# Nanobody variants against a Clostridium perfringens transcriptional regulator

The target is a transcriptional regulator from Clostridium perfringens, possibly a single domain of it. The site consists mostly of strands and loops, mixing hydrophobic side chains with lysines and asparagines.

Target sequence: EMLEKDGLIILGKSEQRGRKRSIHIIDLNKKIKKNVSEETIKNLIKFSKKQVNTNNDVFPKKVTNDYIVAVDNIFPDDIIIVEKVNSLEKDSIGLLLFENRTFIKKIFSDYEKVYDTDPIVLGKIIGVYRDFF

Starting nanobody: EVQLVESGGGLVQPGGSLTLSCAASGFLVSEWYSAWYRQAPGKKRELVAGINWLGALRYMDSVKGRFTISRDNAKNSVYLQMNSLRAEDTAVYYCATLLLSLDGDIWVWGQGTLVTVSS

Here is the predicted structure of the unmutated complex.
Amino acid sequence: EMLEKDGLIILGKSEQRGRKRSIHIIDLNKKIKKNVSEETIKNLIKFSKKQVNTNNDVFPKKVTNDYIVAVDNIFPDDIIIVEKVNSLEKDSIGLLLFENRTFIKKIFSDYEKVYDTDPIVLGKIIGVYRDFF
Amino acid sequence: EVQLVESGGGLVQPGGSLTLSCAASGFLVSEWYSAWYRQAPGKKRELVAGINWLGALRYMDSVKGRFTISRDNAKNSVYLQMNSLRAEDTAVYYCATLLLSLDGDIWVWGQGTLVTVSS
Repeated sequence: EMLEKDGLIILGKSEQRGRKRSIHIIDLNKKIKKNVSEETIKNLIKFSKKQVNTNNDVFPKKVTNDYIVAVDNIFPDDIIIVEKVNSLEKDSIGLLLFENRTFIKKIFSDYEKVYDTDPIVLGKIIGVYRDFF
Repeated sequence: EVQLVESGGGLVQPGGSLTLSCAASGFLVSEWYSAWYRQAPGKKRELVAGINWLGALRYMDSVKGRFTISRDNAKNSVYLQMNSLRAEDTAVYYCATLLLSLDGDIWVWGQGTLVTVSS
């Protein structure tokens, strides 16, 4: 469909893996800053949960400048849609806590449910919303 | 307002046990990541144990098998059961919860409770 000046980026992974998949949400008329309505956020959450087919709780979070972002397609002020999970599978993008710092990082192995490792899983990123104002 | 209040600290002999309690108000501990940290004089504050909103547990290596973190959602409280205490466990213990709001990350800290393990 047509892109507005508020343009959105489609971010996500291809489907057909038979397990949880990251889903992108793009809406051309949404604003990420203070103008993003509660109803818009509710709809983003509902859409994201449906796309990854999850009953887990999902919450929105604005990426702050003090996050350590180790992926190429998520930036400060983006709103990430985060699924509450205990572990992260390979190729998913995680929201992690390490030494009191928050990381956004792609997972390269199926090791993120290890009680001995320092990273704490805060969730799995299943969608990104960005306002291009 | 958001608040955490610790209790249960005290003097204990090596090999003894203590239970620390952390009562939360102004938010639900069931929705967030909570943890116990400790700080000995002259040392950095370190993570002791953590529990996330799905009940997944984390422990530092030196306390595994001796300490147990738990959460009681009905009482909106987090606990640390400390067994087989050693002199090295002497520290001020802090309860903390990370609130991930849309516009910011907020660490809520308690005032701390002193645990002294004396030989």

Every structure and outcome in this ranked series of variants is computed, not measured. Numbering is sequential along each chain and follows no antibody scheme. Each trial changes the incumbent, meaning the best design so far.

## 1. Leucine 102 to glutamate, tryptophan 107 to tyrosine

For complex formation, the predicted consequence of this pair is a large loss. In the incumbent's CDR3, Leu102 rests against target Pro60, Lys61 and Ile79, while Trp107 covers target Leu97. The variant cannot be placed reliably. Charge in a greasy spot or a smaller ring could each be responsible.

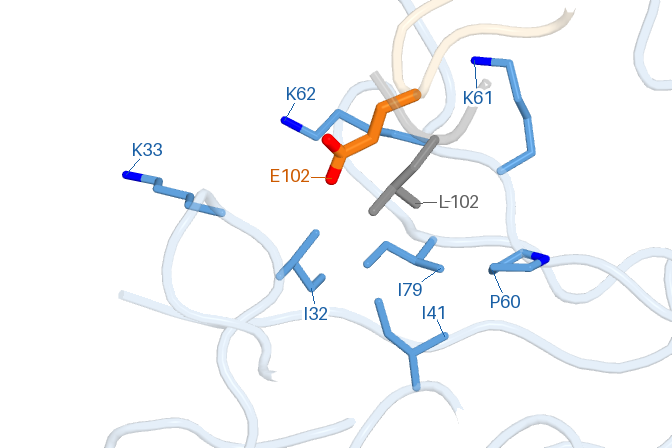
Leucine 102 to glutamate, overlaid on the earlier pose, with the old side chain gray, the new one orange, and target residues including Pro60, Lys61 and Ile79 blue. These views use one predicted model apiece and draw its polar contacts as dashes; some don't hold up in repeat predictions, and the text doesn't count them.

## 2. Glycine 104 to tyrosine, aspartate 105 to glycine

Together, these changes are a major setback for predicted binding. Binder Gly104 only grazes target Lys61, but binder Asp105 forms a salt bridge with that lysine and both hydrogen bonds to and leans on target Tyr67. Glycine can supply none of this, which may be why no dependable complex emerges.

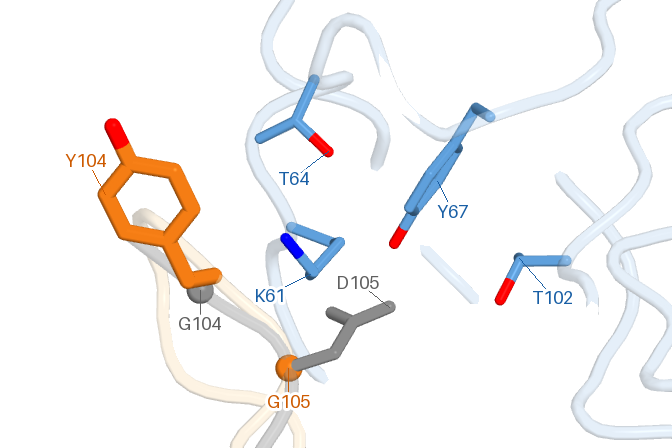
Glycine 104 to tyrosine and aspartate 105 to glycine, near target Lys61 and Tyr67.

## 3. Tyrosine 33 to phenylalanine

Honestly, this mutant looks like a wash in the predictions. Either ring in CDR1 lies against target Leu97 and Ile120, so the hydroxyl seems dispensable. The incumbent keeps tyrosine.

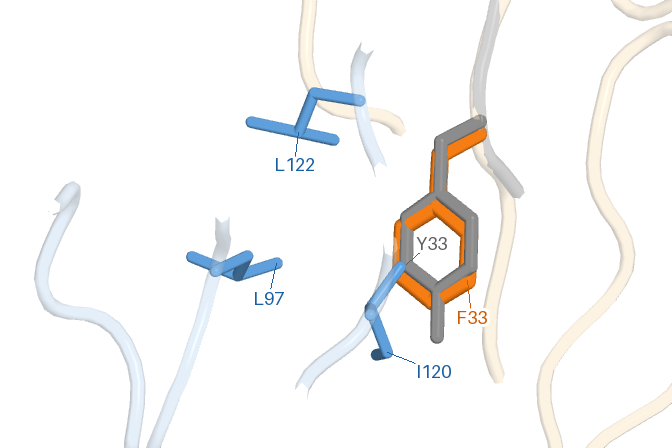
Tyrosine 33 to phenylalanine, with target Leu97, Ile120 and Leu122.

## 4. Serine 101 to leucine, leucine 102 to isoleucine

Introducing these CDR3 changes leaves predicted affinity about where it was. Their hydrogen bonds to target Lys61 and Lys62 use the binder's backbone and survive. Binder Ile102 still touches target Pro60 and Lys61, trading Ile79 for Ile41, so a similar hydrophobe appears acceptable. Neither change is kept.

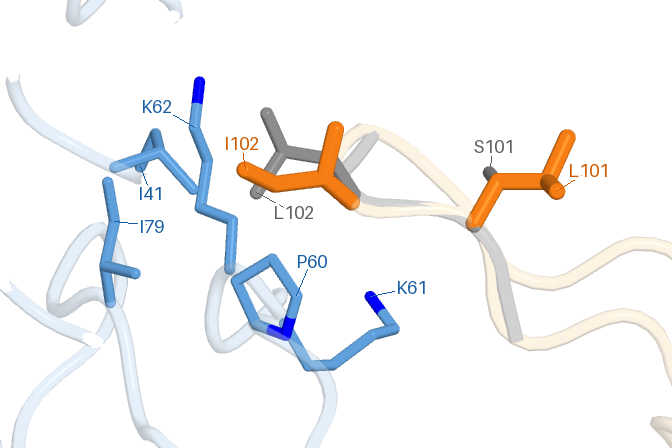
Serine 101 to leucine and leucine 102 to isoleucine, with target Ile41, Pro60, Lys61, Lys62 and Ile79.

## 5. Tyrosine 59 to phenylalanine

For this variant, modelled binding strength holds steady. Neither ring at this CDR2 position makes lasting contact with the target, and the incumbent stays.

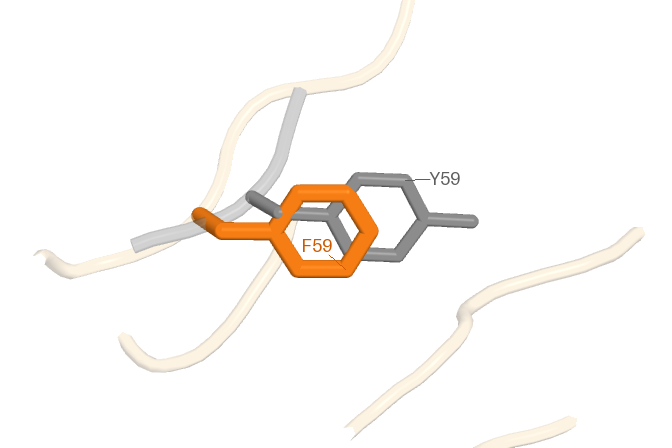
Tyrosine 59 to phenylalanine, with no target residue close enough to draw.

## 6. Aspartate 105 to tyrosine

Predicted affinity after this change is sharply reduced. The variant has no trustworthy pose, and here position 105 is isolated. Tyrosine is bulkier than aspartate and lacks the charge that pairs with target Lys61, so the small carboxylate beside target Tyr67 looks like an anchor.

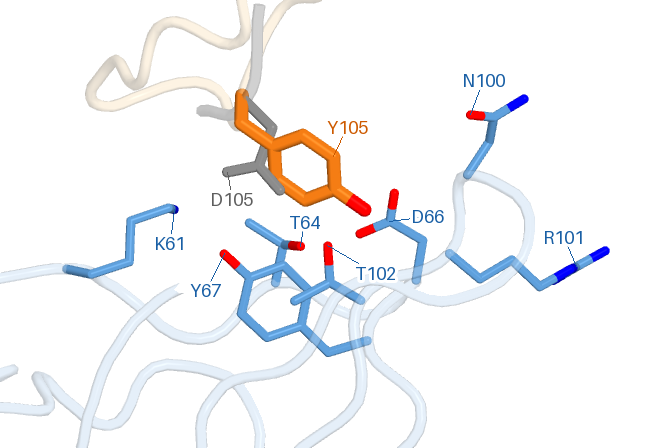
Aspartate 105 to tyrosine, overlaid on the earlier pose near target Lys61 and Tyr67.

## 7. Arginine 58 to glutamine, aspartate 105 to phenylalanine

The computed result of this pair is a heavy loss in binding. The incumbent's Arg58, in CDR2, lies against target Ile120; the variant's contacts are too uncertain to read. Losing the salt bridge to target Lys61 is probably explanation enough, leaving glutamine's effect unknown.

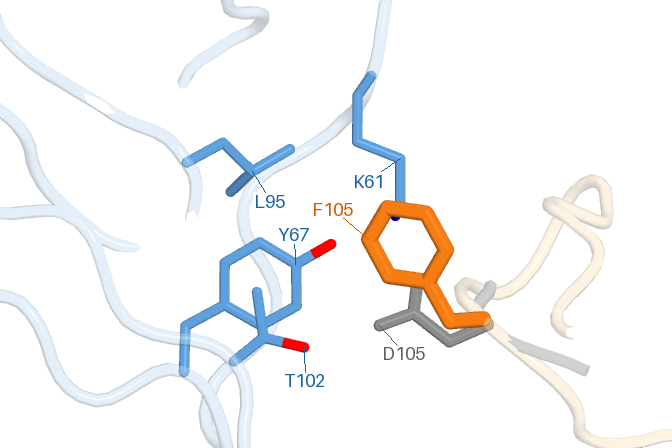
Aspartate 105 to phenylalanine, overlaid on the earlier pose near target Lys61, Tyr67 and Leu95.

## 8. Arginine 58 to leucine

In this binder, leucine is a roughly neutral change for predicted binding. It keeps target Ile120 and adds Thr117. Elsewhere, binder Asn52 gains a hydrogen bond to the backbone of target Val121, while binder Leu98 leaves target Leu122 and binder Asp103 loses its salt bridge to target Lys62. These shifts may cancel, and the starting design remains the incumbent.

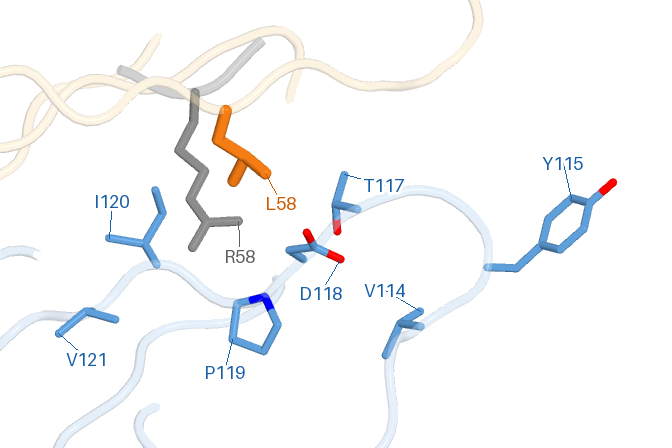
Arginine 58 to leucine, with target Thr117, Ile120 and Val121.

## 9. Arginine 58 to histidine, glycine 104 to isoleucine

This double mutant looks like an improvement in the predictions. Binder His58 sits against target Asp118 as well as Ile120, whereas binder Ile104, like glycine, only brushes target Lys61. The backbone of binder Leu102 gains a hydrogen bond to that lysine, and binder Leu98 loses target Leu122.

Histidine may fit better, or isoleucine may stiffen CDR3, but the trial cannot separate them. Both carry forward.

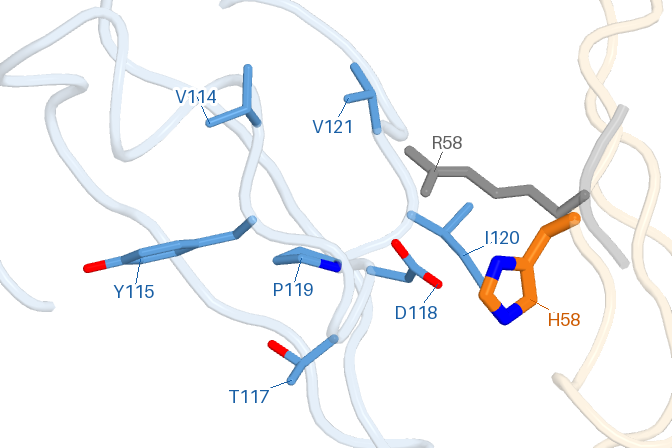
Arginine 58 to histidine, with target Asp118 and Ile120.

## 10. Tyrosine 33 to phenylalanine

Introducing this change into the new incumbent raises its predicted affinity. The ring still meets target Leu97 and Ile120. A less polar ring plausibly suits them, but the contacts do not explain why the same change is neutral in trial 3. Phenylalanine is kept.

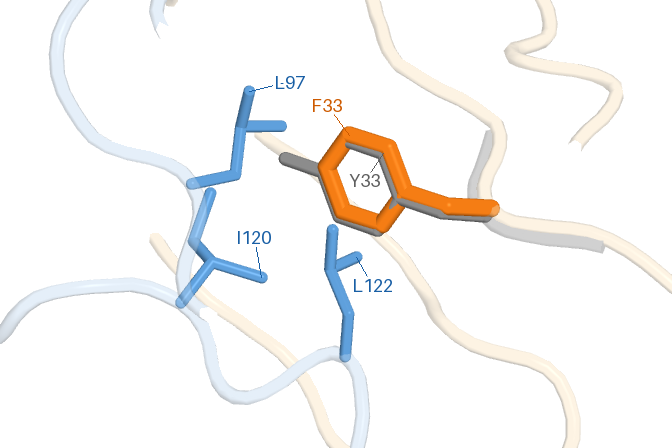
Tyrosine 33 to phenylalanine, beside target Leu97, Ile120 and Leu122.

## 11. Tryptophan 53 to alanine

For the alanine variant, computed binding strength grows. This CDR2 position keeps target Lys84 but gives up Leu122, which binder Phe33 now reaches. Binder Trp32 settles against target Phe59, and binder Asn52 swaps a hydrogen bond with target Asn86 for one with the backbone of target Val85. Removing the bulky indole may let its neighbours seat better. Alanine joins the incumbent.

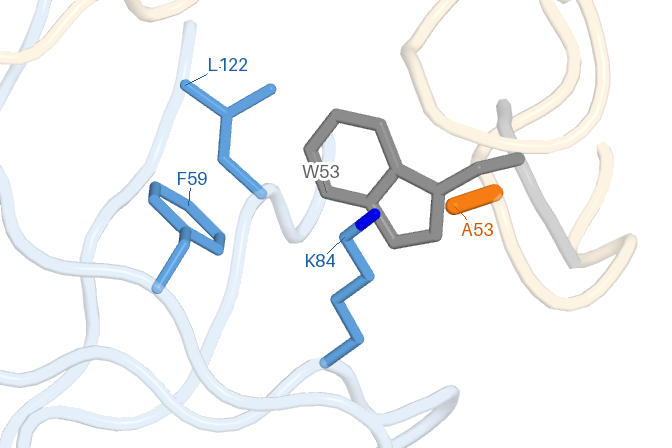
Tryptophan 53 to alanine, with target Phe59, Lys84 and Leu122.

## 12. Asparagine 52 to threonine, alanine 56 to leucine

Expected affinity after these CDR2 changes is essentially unchanged. Binder Asn52 hydrogen bonds to the backbone of target Val85 and Val121, and binder Ala56 nestles against target Asn86 with a backbone hydrogen bond. Both replacements make only glancing contact, so the contacts leave the even result unexplained. Neither is kept.

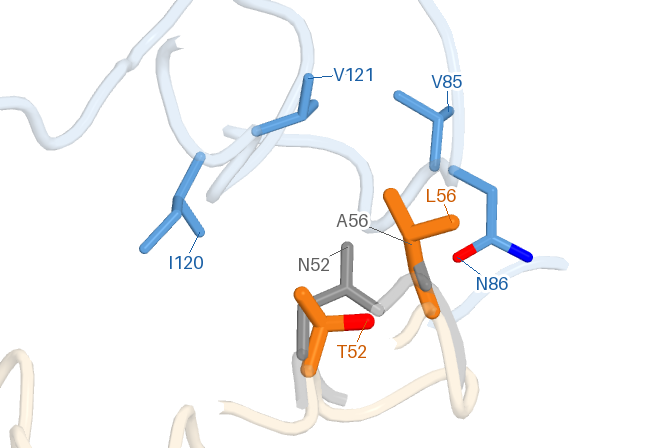
Asparagine 52 to threonine and alanine 56 to leucine, with target Val85, Asn86 and Val121.

## 13. Asparagine 52 to arginine, aspartate 105 to proline

This pair brings a severe predicted loss in complex formation. No reliable pose remains. Proline removes the carboxylate serving target Lys61 and Tyr67 and constrains the CDR3 backbone, while arginine may crowd target Val85 and Val121. Trial 6 makes the missing aspartate a strong suspect.

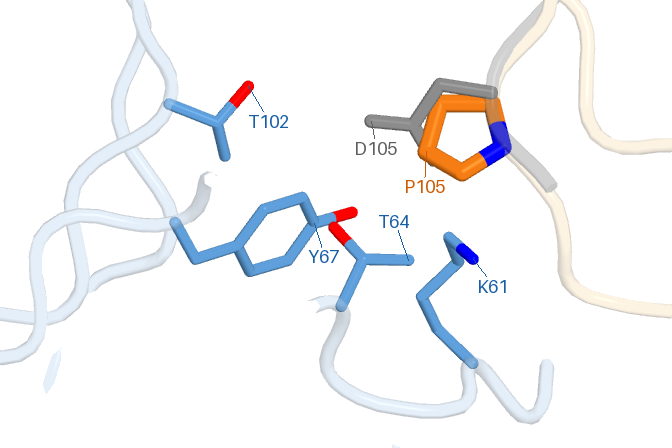
Aspartate 105 to proline, overlaid on the earlier pose near target Lys61 and Tyr67.

## 14. Tryptophan 32 to leucine, leucine 54 to tyrosine

Frankly, this mutant looks like a big step backward in predicted binding. In the incumbent, Trp32 of CDR1 meets target Phe59, and Leu54 of CDR2 meets target Lys84 and Val85. The variant finds no convincing placement. Lost aromatic contact, added bulk or both could be the cause.

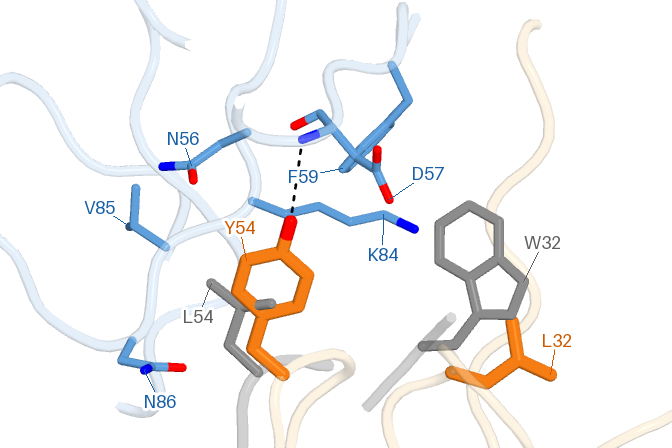
Tryptophan 32 to leucine and leucine 54 to tyrosine, with target Phe59, Lys84 and Val85.

## 15. Asparagine 52 to valine, serine 101 to leucine

Introduced together, these changes are an improvement for predicted binding. Binder Val52 replaces the hydrogen bonds to target Val85 and Val121 with light contact, while binder Leu101 preserves the backbone bond to target Lys61. Binder Gly55 gains a backbone hydrogen bond to target Asn86, but binder Trp32, Leu100 and Leu102 lose touch with target Phe59, Lys61 and Ile41, respectively.

These contacts do not readily explain the gain, and neither change is tested alone. Both are kept.

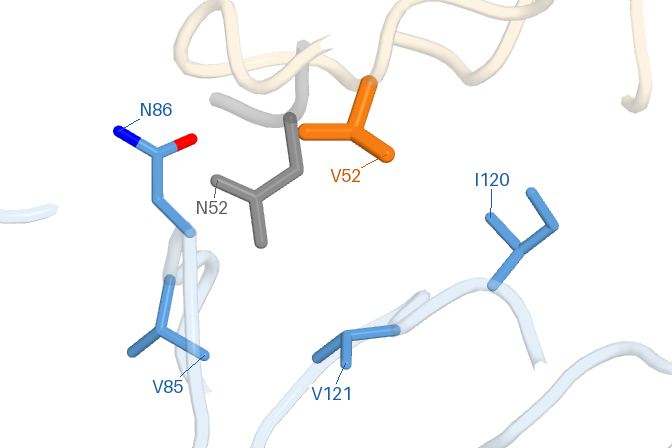
Asparagine 52 to valine, with target Val85, Asn86, Ile120 and Val121.

## The best design and what the target wants

The trial 15 design is the best overall, with a confidently modelled interface and far better predicted binding than the start. It carries Phe33, Val52, Ala53, His58, Leu101 and Ile104.

Final nanobody: EVQLVESGGGLVQPGGSLTLSCAASGFLVSEWFSAWYRQAPGKKRELVAGIVALGALHYMDSVKGRFTISRDNAKNSVYLQMNSLRAEDTAVYYCATLLLLLDIDIWVWGQGTLVTVSS

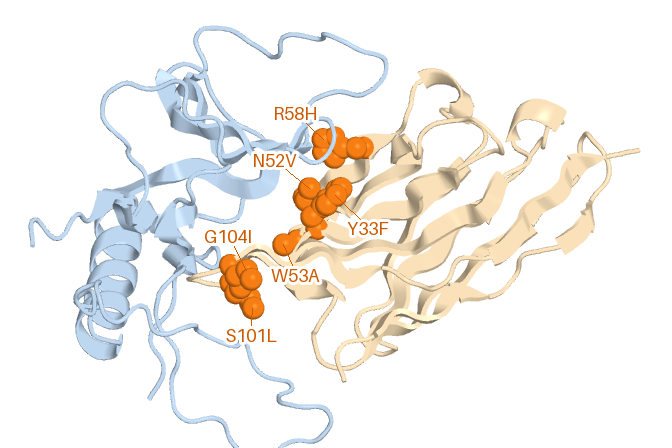
The final complex, with the target pale blue, the binder pale orange, and side chains that differ from the start as orange spheres.

Most clearly, the predictions favor aspartate at binder position 105, facing target Lys61 and Tyr67. Nearby, they favor an aliphatic residue at binder 102 against target Pro60, with CDR3 backbone hydrogen bonds to target Lys61 and Lys62. Binder Asp103 adds a salt bridge to the latter.

The target's Phe59, Leu97, Ile120 and Leu122 are covered by nonpolar partners: binder Phe33, Leu98, Leu100 and Trp107. In CDR2, the favored combination is a small residue at 53, valine at 52, leucine at 54 and histidine at 58, with the backbone bonding to target Asn86. Binder positions 52, 58 and 101 tolerate some variety.

The predictions argue against replacing binder Asp105. On weaker evidence from paired changes, they also disfavor glutamate at binder 102 with tyrosine at 107, and leucine at 32 with tyrosine at 54.